Minibinder variants against a TfoX N-terminal domain-containing protein

The binder covers a surface of helices and loops on its target, a TfoX N-terminal domain-containing protein from Prolixibacteraceae. Methionine, leucine and aromatic side chains form a hydrophobic patch there, bordered by aspartates, lysines and arginines. All structures and binding effects described here are predicted by computation, and none has been measured.

Target sequence: MSFFTFVKKNKKMSKPQNWKELCDRLSDMFAMDVDLNGVLYLVGVRERGLTLRKFSKFEKWSLINLGSCVLYKEIGMVEEMGTDRDGWPMFREKSLLTNWTEERKQKTLQDCAIRYFSKVFEDSAAE

Starting design, a 76-residue minibinder: SLEEEAERKIEILRRYLRLVLAESGFDPDTYSMASFLDDDDDENPEVDETVISVIISILLVPDKYREELKKERKKQ

Computed backbone of the complex, before any changes:
């Protein structure tokens, strides 16, 4: 099922209300369980716009990190600093973010991811 | 239609992924995104390539479709 058709088929459904609902919707789309790192990877792949190729474990981690940075940027906790020589966006963390507990970071990423995919679902449904 | 053809291609890819997983020694019913992210590209390269194909087909098709619609509107 394509993302476009999935969104149209679920047009009656409201925006995901919580983390579990988001993960359930994404897991249905991909036919495999999607956890936080999976969500971040999907954000990273979508924002990077990469073509078909195999990725090393390091590159998969780089995509997860990109996903995190994209989400943190939406709430002003990182700044985009251009791209490196390989085309990867670079980011600088603000000092407040470095002082957060892992629990707070995880909860914040979850909340941002819900908003991110709500916009993606809304944009696809409008067409 | 484009939507119907895209759905058919994705379903074929999902079925192929299940075959590749089983042949590679994985249980297709329990393989997850976490399994994929933990895998190195030289351990199970066919699995990795197939998962990437599924992900890209699902995530990037709507953006390509929107770009084609924008091009058609500009022709008018």
């Amino acid at each position: 099922m394509s993302f476009f058709t999935f969104v149209k088929k679920n047009k009656k459904m409201s925006k995901p209300q919580n983390w579990k609902e988001l993960c359930d919707r994404l897991s249905d789309m991909f036919a495999m369980d999607v956890d936080l790192n999976g969500v971040l990877y999907l954000v990273g792949v979508r924002e990077r716009g990469l073509t078909l190729r195999k990725f090393s474990k390091f590159e998969k981690w780089s995509l997860i990190n990109l996903g995190s940075c994209v989400l943190y940027k939406e709430i002003g906790m990182v700044e985009e600093m251009g791209t490196d020589r390989d085309g990867w966006p670079m980011f600088r963390e603000k000092s407040l973010l470095t002082n957060w507990t892992e629990e707070r970071k995880q909860k914040t990423l979850q909340d941002c991811a819900i908003r991110y995919f709500s916009k993606v679902f809304e944009d696809s449904a409008a067409e | 239609s484009l939507e119907e053809e895209a759905e058919r291609k994705i379903e074929i890819l999902r079925r192929y992924l299940r075959l590749v997983l089983a042949e590679s020694g994985f249980d297709p019913d329990t393989y997850s995104m976490a399994s994929f992210l933990d895998d190195d590209d030289d351990e199970n390269p066919e699995v990795d390539e197939t998962v990437i194909s599924v992900i890209i087909s699902i995530l990037l098709v709507p953006d390509k479709y929107r770009e084609e619609l924008k091009k058609e509107r500009k022709k008018q």

At the start, M33, F36 and L37 in the binder's helix 2 cover an area that includes target M32, Y41 and K60. In helix 3, I55, I58 and L59 gather around target F30, while helix 1 reaches target F4 and M29. Each variant mutates the running best, initially the starting design, and is compared with it.

1. Problem: What do M33Y and F36I, both in helix 2, do to binding? Solution: They are predicted to weaken it greatly. M33 normally nestles against target M32, V34, G38 and L42, and F36 lies against target Y41 and K60. The variant cannot be placed reliably, so its contacts are unknown. Tyrosine may be too bulky for the methionine site, or isoleucine may cover too little of the ring's footprint.

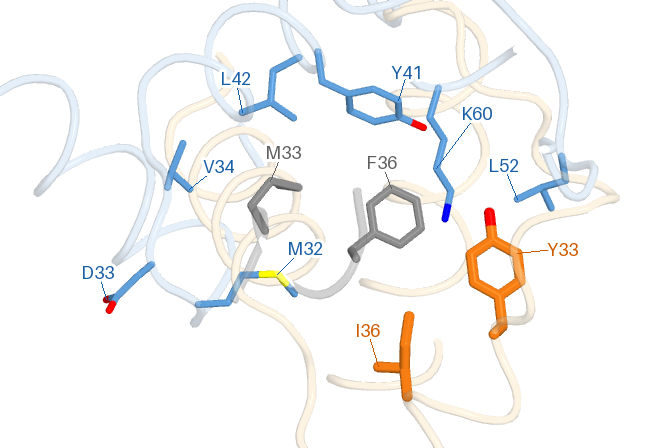
M33Y and F36I are overlaid on the earlier pose near target M32, Y41, L42 and K60, with old side chains gray, new ones orange and target residues blue. The close-ups each come from a single predicted structure, whose polar contacts are dashed; the discussion ignores those that don't recur across predictions.

2. Problem: How do D48Q and L60K in helix 3 fare? Solution: This variant comes out ahead in the prediction and becomes the running best. The salt bridge from D48 to target K60 gives way to a hydrogen bond from Q48. Binder L60 only grazes target L50, whereas the new lysine rests against it, plausibly through its long hydrocarbon stem. Either mutation could account for the gain, and both carry forward.

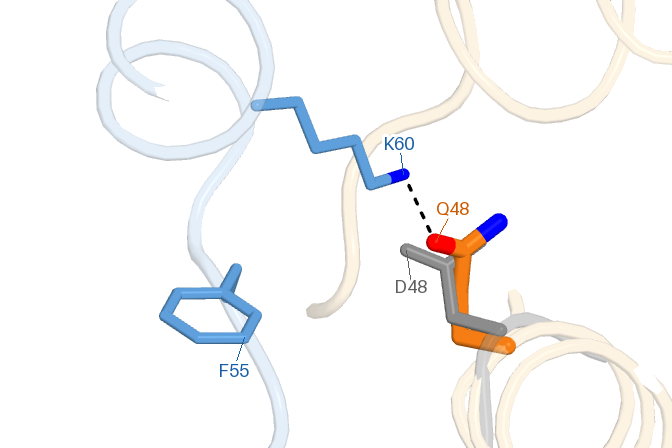
D48Q is shown with target F55 and K60.

3. Problem: What follows from L17Y in helix 1 with L37D in helix 2? Solution: The variant is predicted to bind far more weakly. L17 only brushes target M32, but L37 sits among target N37, Y41, K60 and I64. No dependable pose emerges after the change. A short, charged aspartate probably suits this leucine site poorly, although L17Y may also contribute.

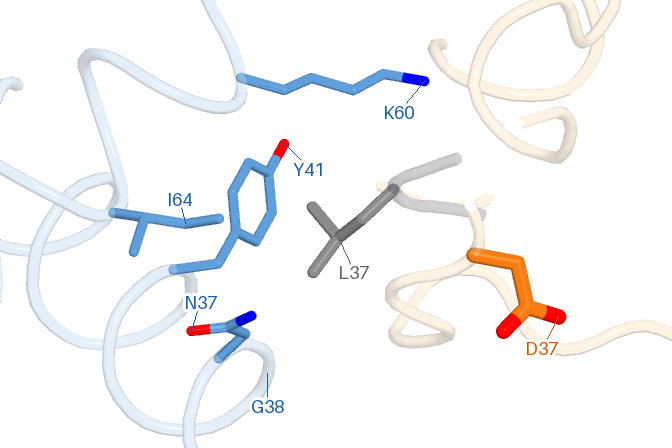
L37D is overlaid on the earlier pose beside target N37, Y41, K60 and I64.

4. Problem: Where do I58Y and L59V in helix 3 leave the design? Solution: It comes out behind in the prediction. Y58 keeps the isoleucine's contacts with target M29 and F30 but loses target F3. Position 59 leaves target F30 and L50 for R46. The pose shifts, and although new contacts form elsewhere, binder I56 and K60 also lose target L50. Valine may be too short to span the leucine's site, but its effect is not isolated.

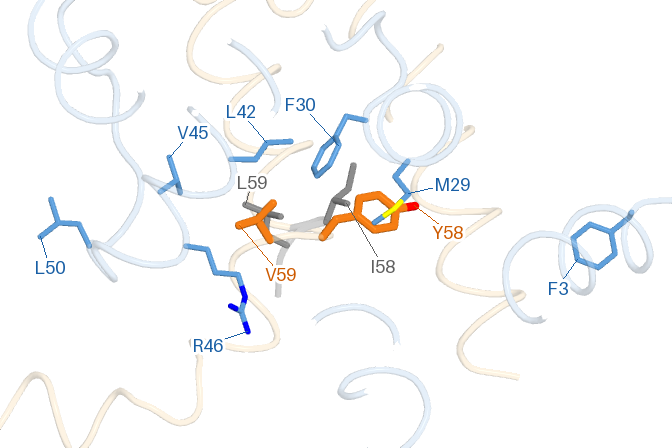
I58Y and L59V appear with target M29, F30, R46 and L50.

5. Problem: What is the effect of D38N in helix 2 with I56F in helix 3? Solution: Predicted binding is about the same, and neither mutation is kept. N38 retains a backbone hydrogen bond to target K57 but gives up the salt bridge. F56 adds target V45 and F55 to the isoleucine's L50, T51 and L52, while binder L59 and K60 lose target L50 as the pose shifts. The gains and losses may cancel.

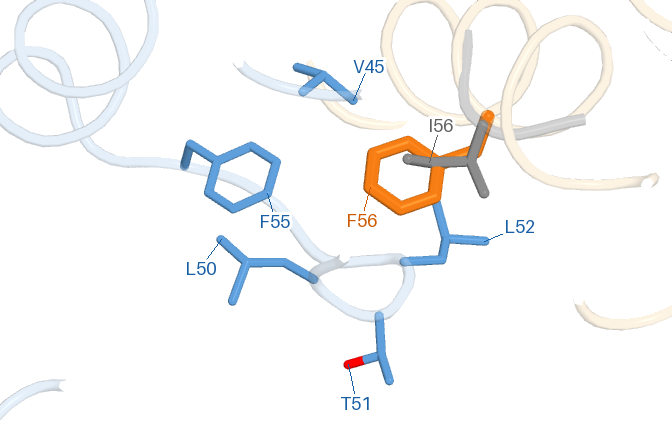
I56F is shown among target V45, L50, T51, L52 and F55.

6. Problem: How does binding respond to I10Y in helix 1 and L37K in helix 2? Solution: The pair is predicted to weaken it sharply. I10 has no consistent target contact, and the variant yields no trustworthy pose. Lysine would bring a positive charge into the leucine's site beside target Y41, K60 and I64. Together with variant 3, this suggests that position 37 dislikes either charge, though both variants carry a second mutation.

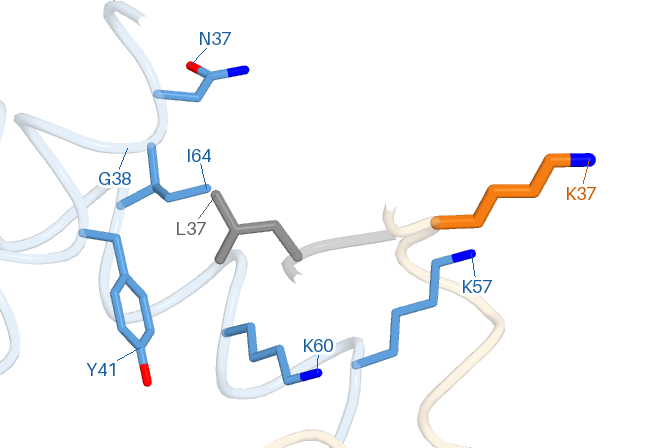
L37K is overlaid on the earlier pose near target Y41, K57, K60 and I64.

7. Problem: What happens with Y31H and S32A, in the loop before helix 2? Solution: The variant falls far behind in the prediction. Y31 lightly touches target M32 and D33, and H31 grazes only D33. S32 rests against target D33, whereas A32 merely skims D33 and D35. The binder shifts, with F36 losing its packing against target Y41 and K60, and L37 losing target N37. This loop may therefore help position helix 2.

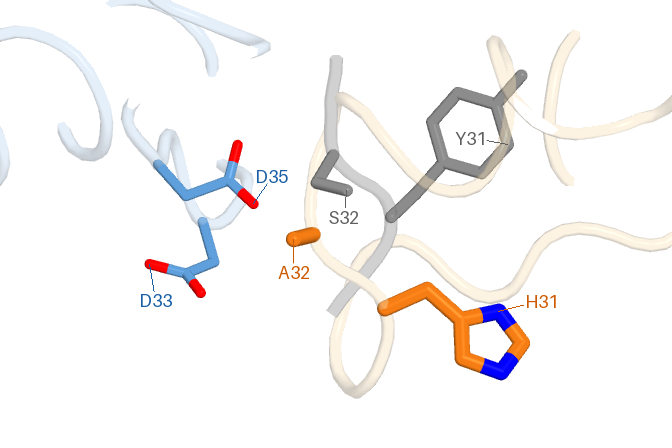
Y31H and S32A appear near target D33 and D35, with the old binder overlaid on the new pose.

8. Problem: How does E3M in helix 1 with M33Q in helix 2 compare? Solution: Much weaker binding is predicted. E3 touches target F4 and forms a salt bridge with target K8, which methionine cannot do. Glutamine is close to methionine in size but would put a polar amide among target M32, V34 and L42. Either change could be costly, and there is no reliable pose to inspect.

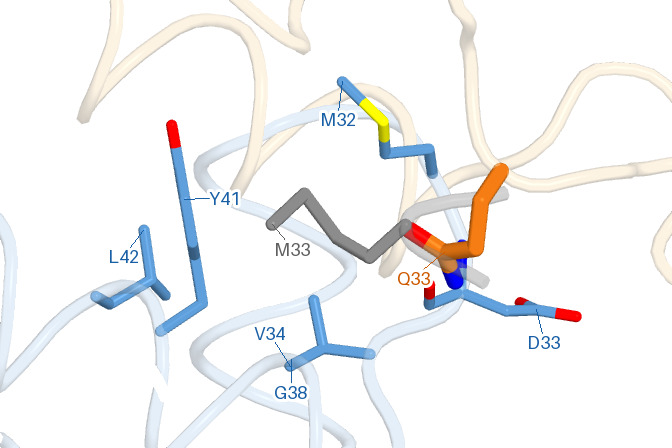
M33Q is overlaid on the earlier pose among target M32, V34, G38 and L42.

9. Problem: What do Q48V and I58L do in helix 3? Solution: They are predicted to weaken binding greatly. V48 cannot make the glutamine's hydrogen bond to target K60 and only grazes target K54. L58 stays against target M29 and F30 but loses F3. As the pose shifts, some contacts form, but binder M33 loses target L42 and binder L59 loses target L50. The missing hydrogen bond or the altered branching may unsettle the fit.

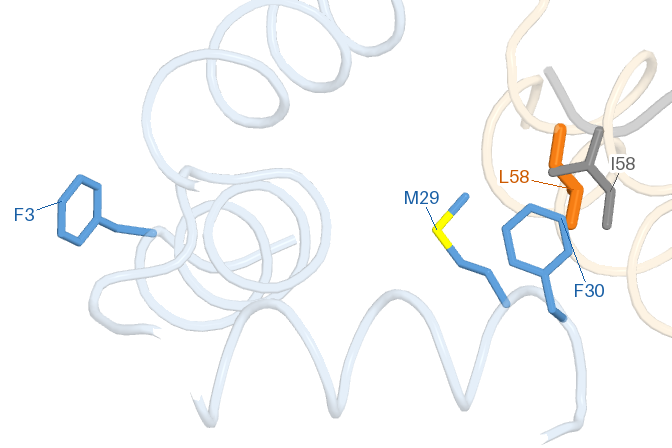
I58L is shown with target F3, M29 and F30.

10. Problem: What results from E7R in helix 1 and L59A in helix 3? Solution: This variant is predicted to bind more weakly. E7 hydrogen-bonds to target S2 and the T5 backbone, while R7 lies against target F6 instead. A59 gives up the leucine's hold on target F30 and L50, leaving only glancing contacts. Binder I56 and K60 also lose target L50, and D38 loses its salt bridge to target K57. As in variant 4, shortening residue 59 may loosen the packing around target L50.

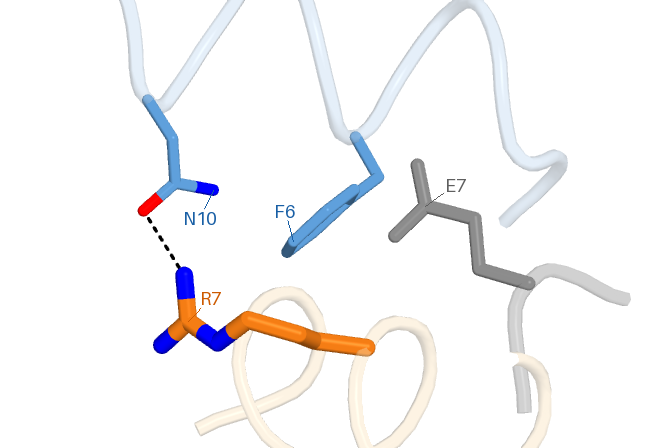
E7R appears near target F6 and N10, with the old binder overlaid on the new pose.

11. Problem: How do F26Y in the first loop and Y65L in helix 3 affect binding? Solution: The prediction is essentially unchanged, so the running best stays. Neither position makes a lasting target contact in the running best or the variant, which probably explains the tolerance.

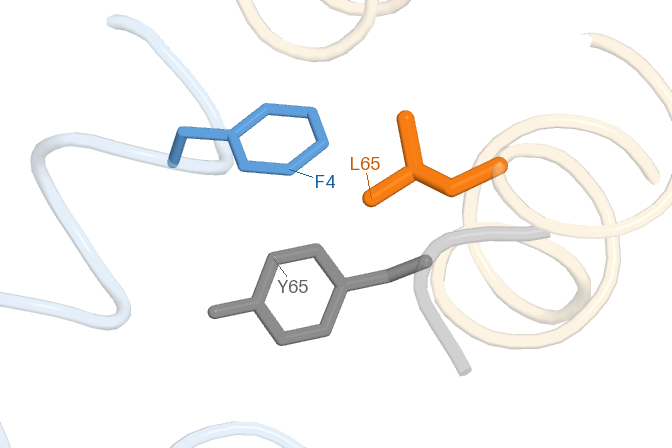
Y65L appears with target F4, with the old binder overlaid on the new pose.

12. Problem: What comes of A6L in helix 1 and D41H in the loop after helix 2? Solution: The variant comes out about level in the prediction and is not kept. Position 6 touches target F4 with either side chain. D41 skims target F55 and S56, while H41 settles against S56. Elsewhere, binder R14 and Y31 gain packing and I52 loses some. These exchanges seem to matter little overall.

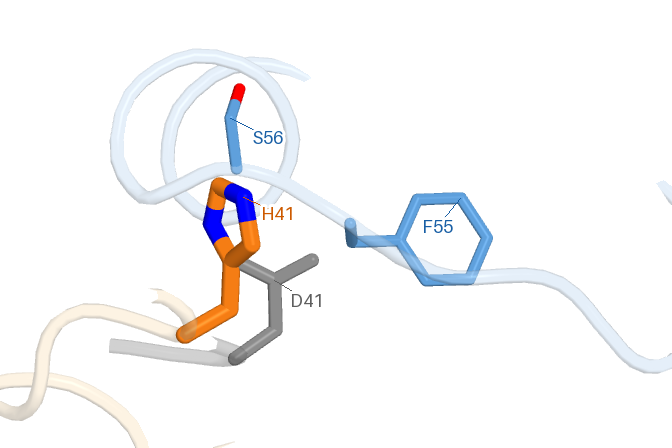
D41H is shown beside target F55 and S56.

13. Problem: How does the design fare with L17K in helix 1 and Y31Q in the following loop? Solution: It comes out far behind in the prediction. Both original residues only brush target M32, with Y31 also skimming target D33, and the variant has no dependable pose. Such light contacts do not explain so large a drop. The original side chains may support the binder's own fold.

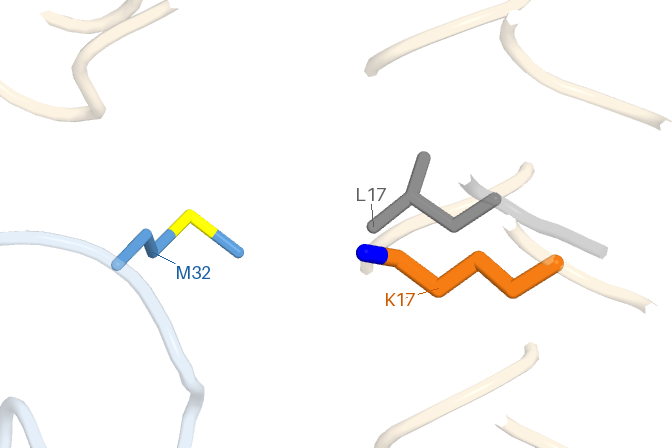
L17K is overlaid on the earlier pose beside target M32.

14. Problem: What do S32I and D39Y, in the loops flanking helix 2, change? Solution: They are predicted to weaken binding severely. S32 lies against target D33, and D39 makes a backbone hydrogen bond to target K60. The variant's placement is too uncertain to give contacts. Serine and aspartate often stabilize helix ends and turns, so bulkier replacements might distort this segment.

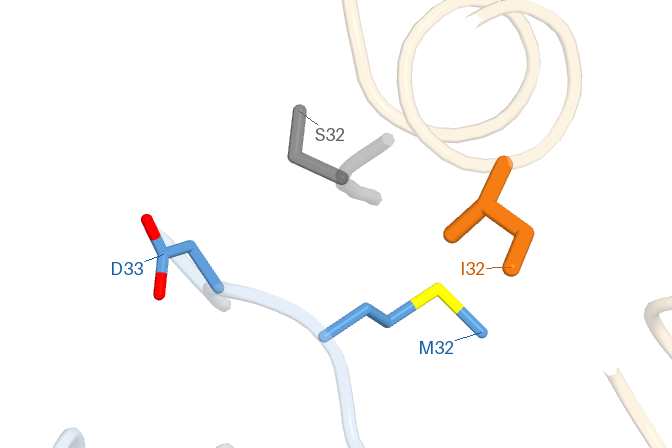
S32I is overlaid on the earlier pose near target M32 and D33.

15. Problem: What is the outcome of R14W in helix 1 with M33Q in helix 2? Solution: The variant is predicted to bind far more weakly. R14 normally donates a hydrogen bond to the backbone of target M29, and no reliable pose shows what tryptophan does instead. M33Q recurs from variant 8 with a similar result. This adds to the suspicion that an amide is unwelcome beside target V34 and L42, without clearing R14W.

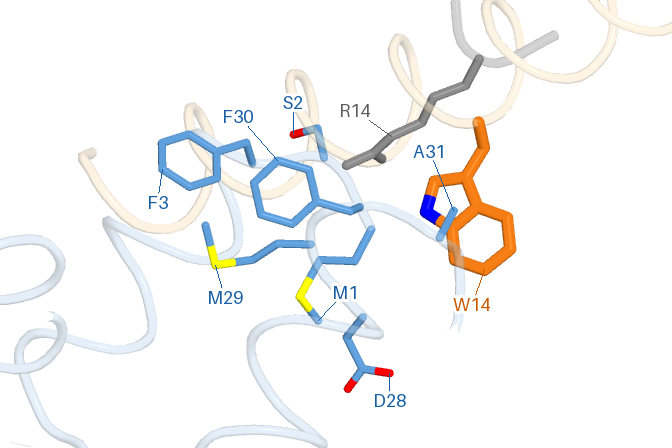
R14W is overlaid on the earlier pose near target D28, M29, F30 and A31.

16. Problem: Where do E7A in helix 1 and P62L in helix 3 leave the design? Solution: It is predicted to bind more tightly and becomes the running best. A7 gives up the glutamate's contacts with target S2, F4 and T5, and only grazes target V7. P62 touches target F3, whereas L62 rests against target M29 and V120. Binder R14 swaps its hydrogen bond to target M29 for packing against M29 and A31, and binder L17 settles onto target M32. Leucine may add hydrophobic coverage and relieve a proline's strain on the helix, but neither mutation is tested alone.

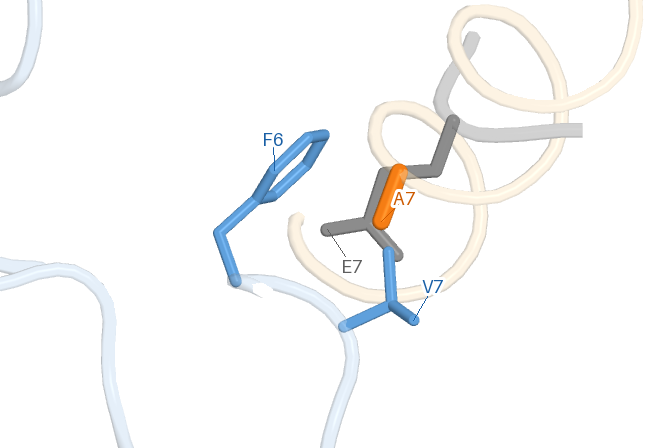
E7A appears near target F6 and V7, with the old binder overlaid on the new pose.

The overall best design carries E7A, D48Q, L60K and P62L. It comes out far ahead of the start in the prediction, and its interface is modelled with confidence.

Final sequence: SLEEEAARKIEILRRYLRLVLAESGFDPDTYSMASFLDDDDDENPEVQETVISVIISILKVLDKYREELKKERKKQ

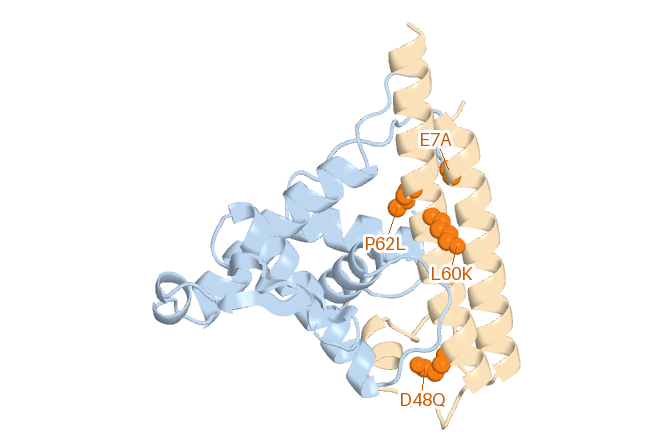
The whole final complex shows the target in pale blue and the binder in pale orange, with side chains that differ from the start as orange spheres.

Because the mutations come in pairs, what this target wants at any single position is an inference. In helix 2, the predictions favor a flexible, nonpolar methionine at 33 against target M32, V34 and L42, with an aromatic ring at 36 and a leucine at 37 against target Y41 and K60. In helix 3, they favor keeping isoleucines at 55 and 58 beside target F30, a side chain as long as leucine at 59 to reach target F30 and L50, and leucine at 62 against target M29 and V120. Position 56 appears to accept isoleucine or phenylalanine.

Around this hydrophobic center, the favored design has Q48 hydrogen-bonding to target K60, binder K60 lying against target L50, and D38 and D63 pairing with target K57 and R46, respectively. The predictions also favor preserving binder L17, Y31 and S32 despite their modest contacts. They argue against a charge at 37, an amide or bulky ring at 33, a shorter side chain at 59, the combination of Q48V and I58L, and bulky replacements at 32 and 39 together.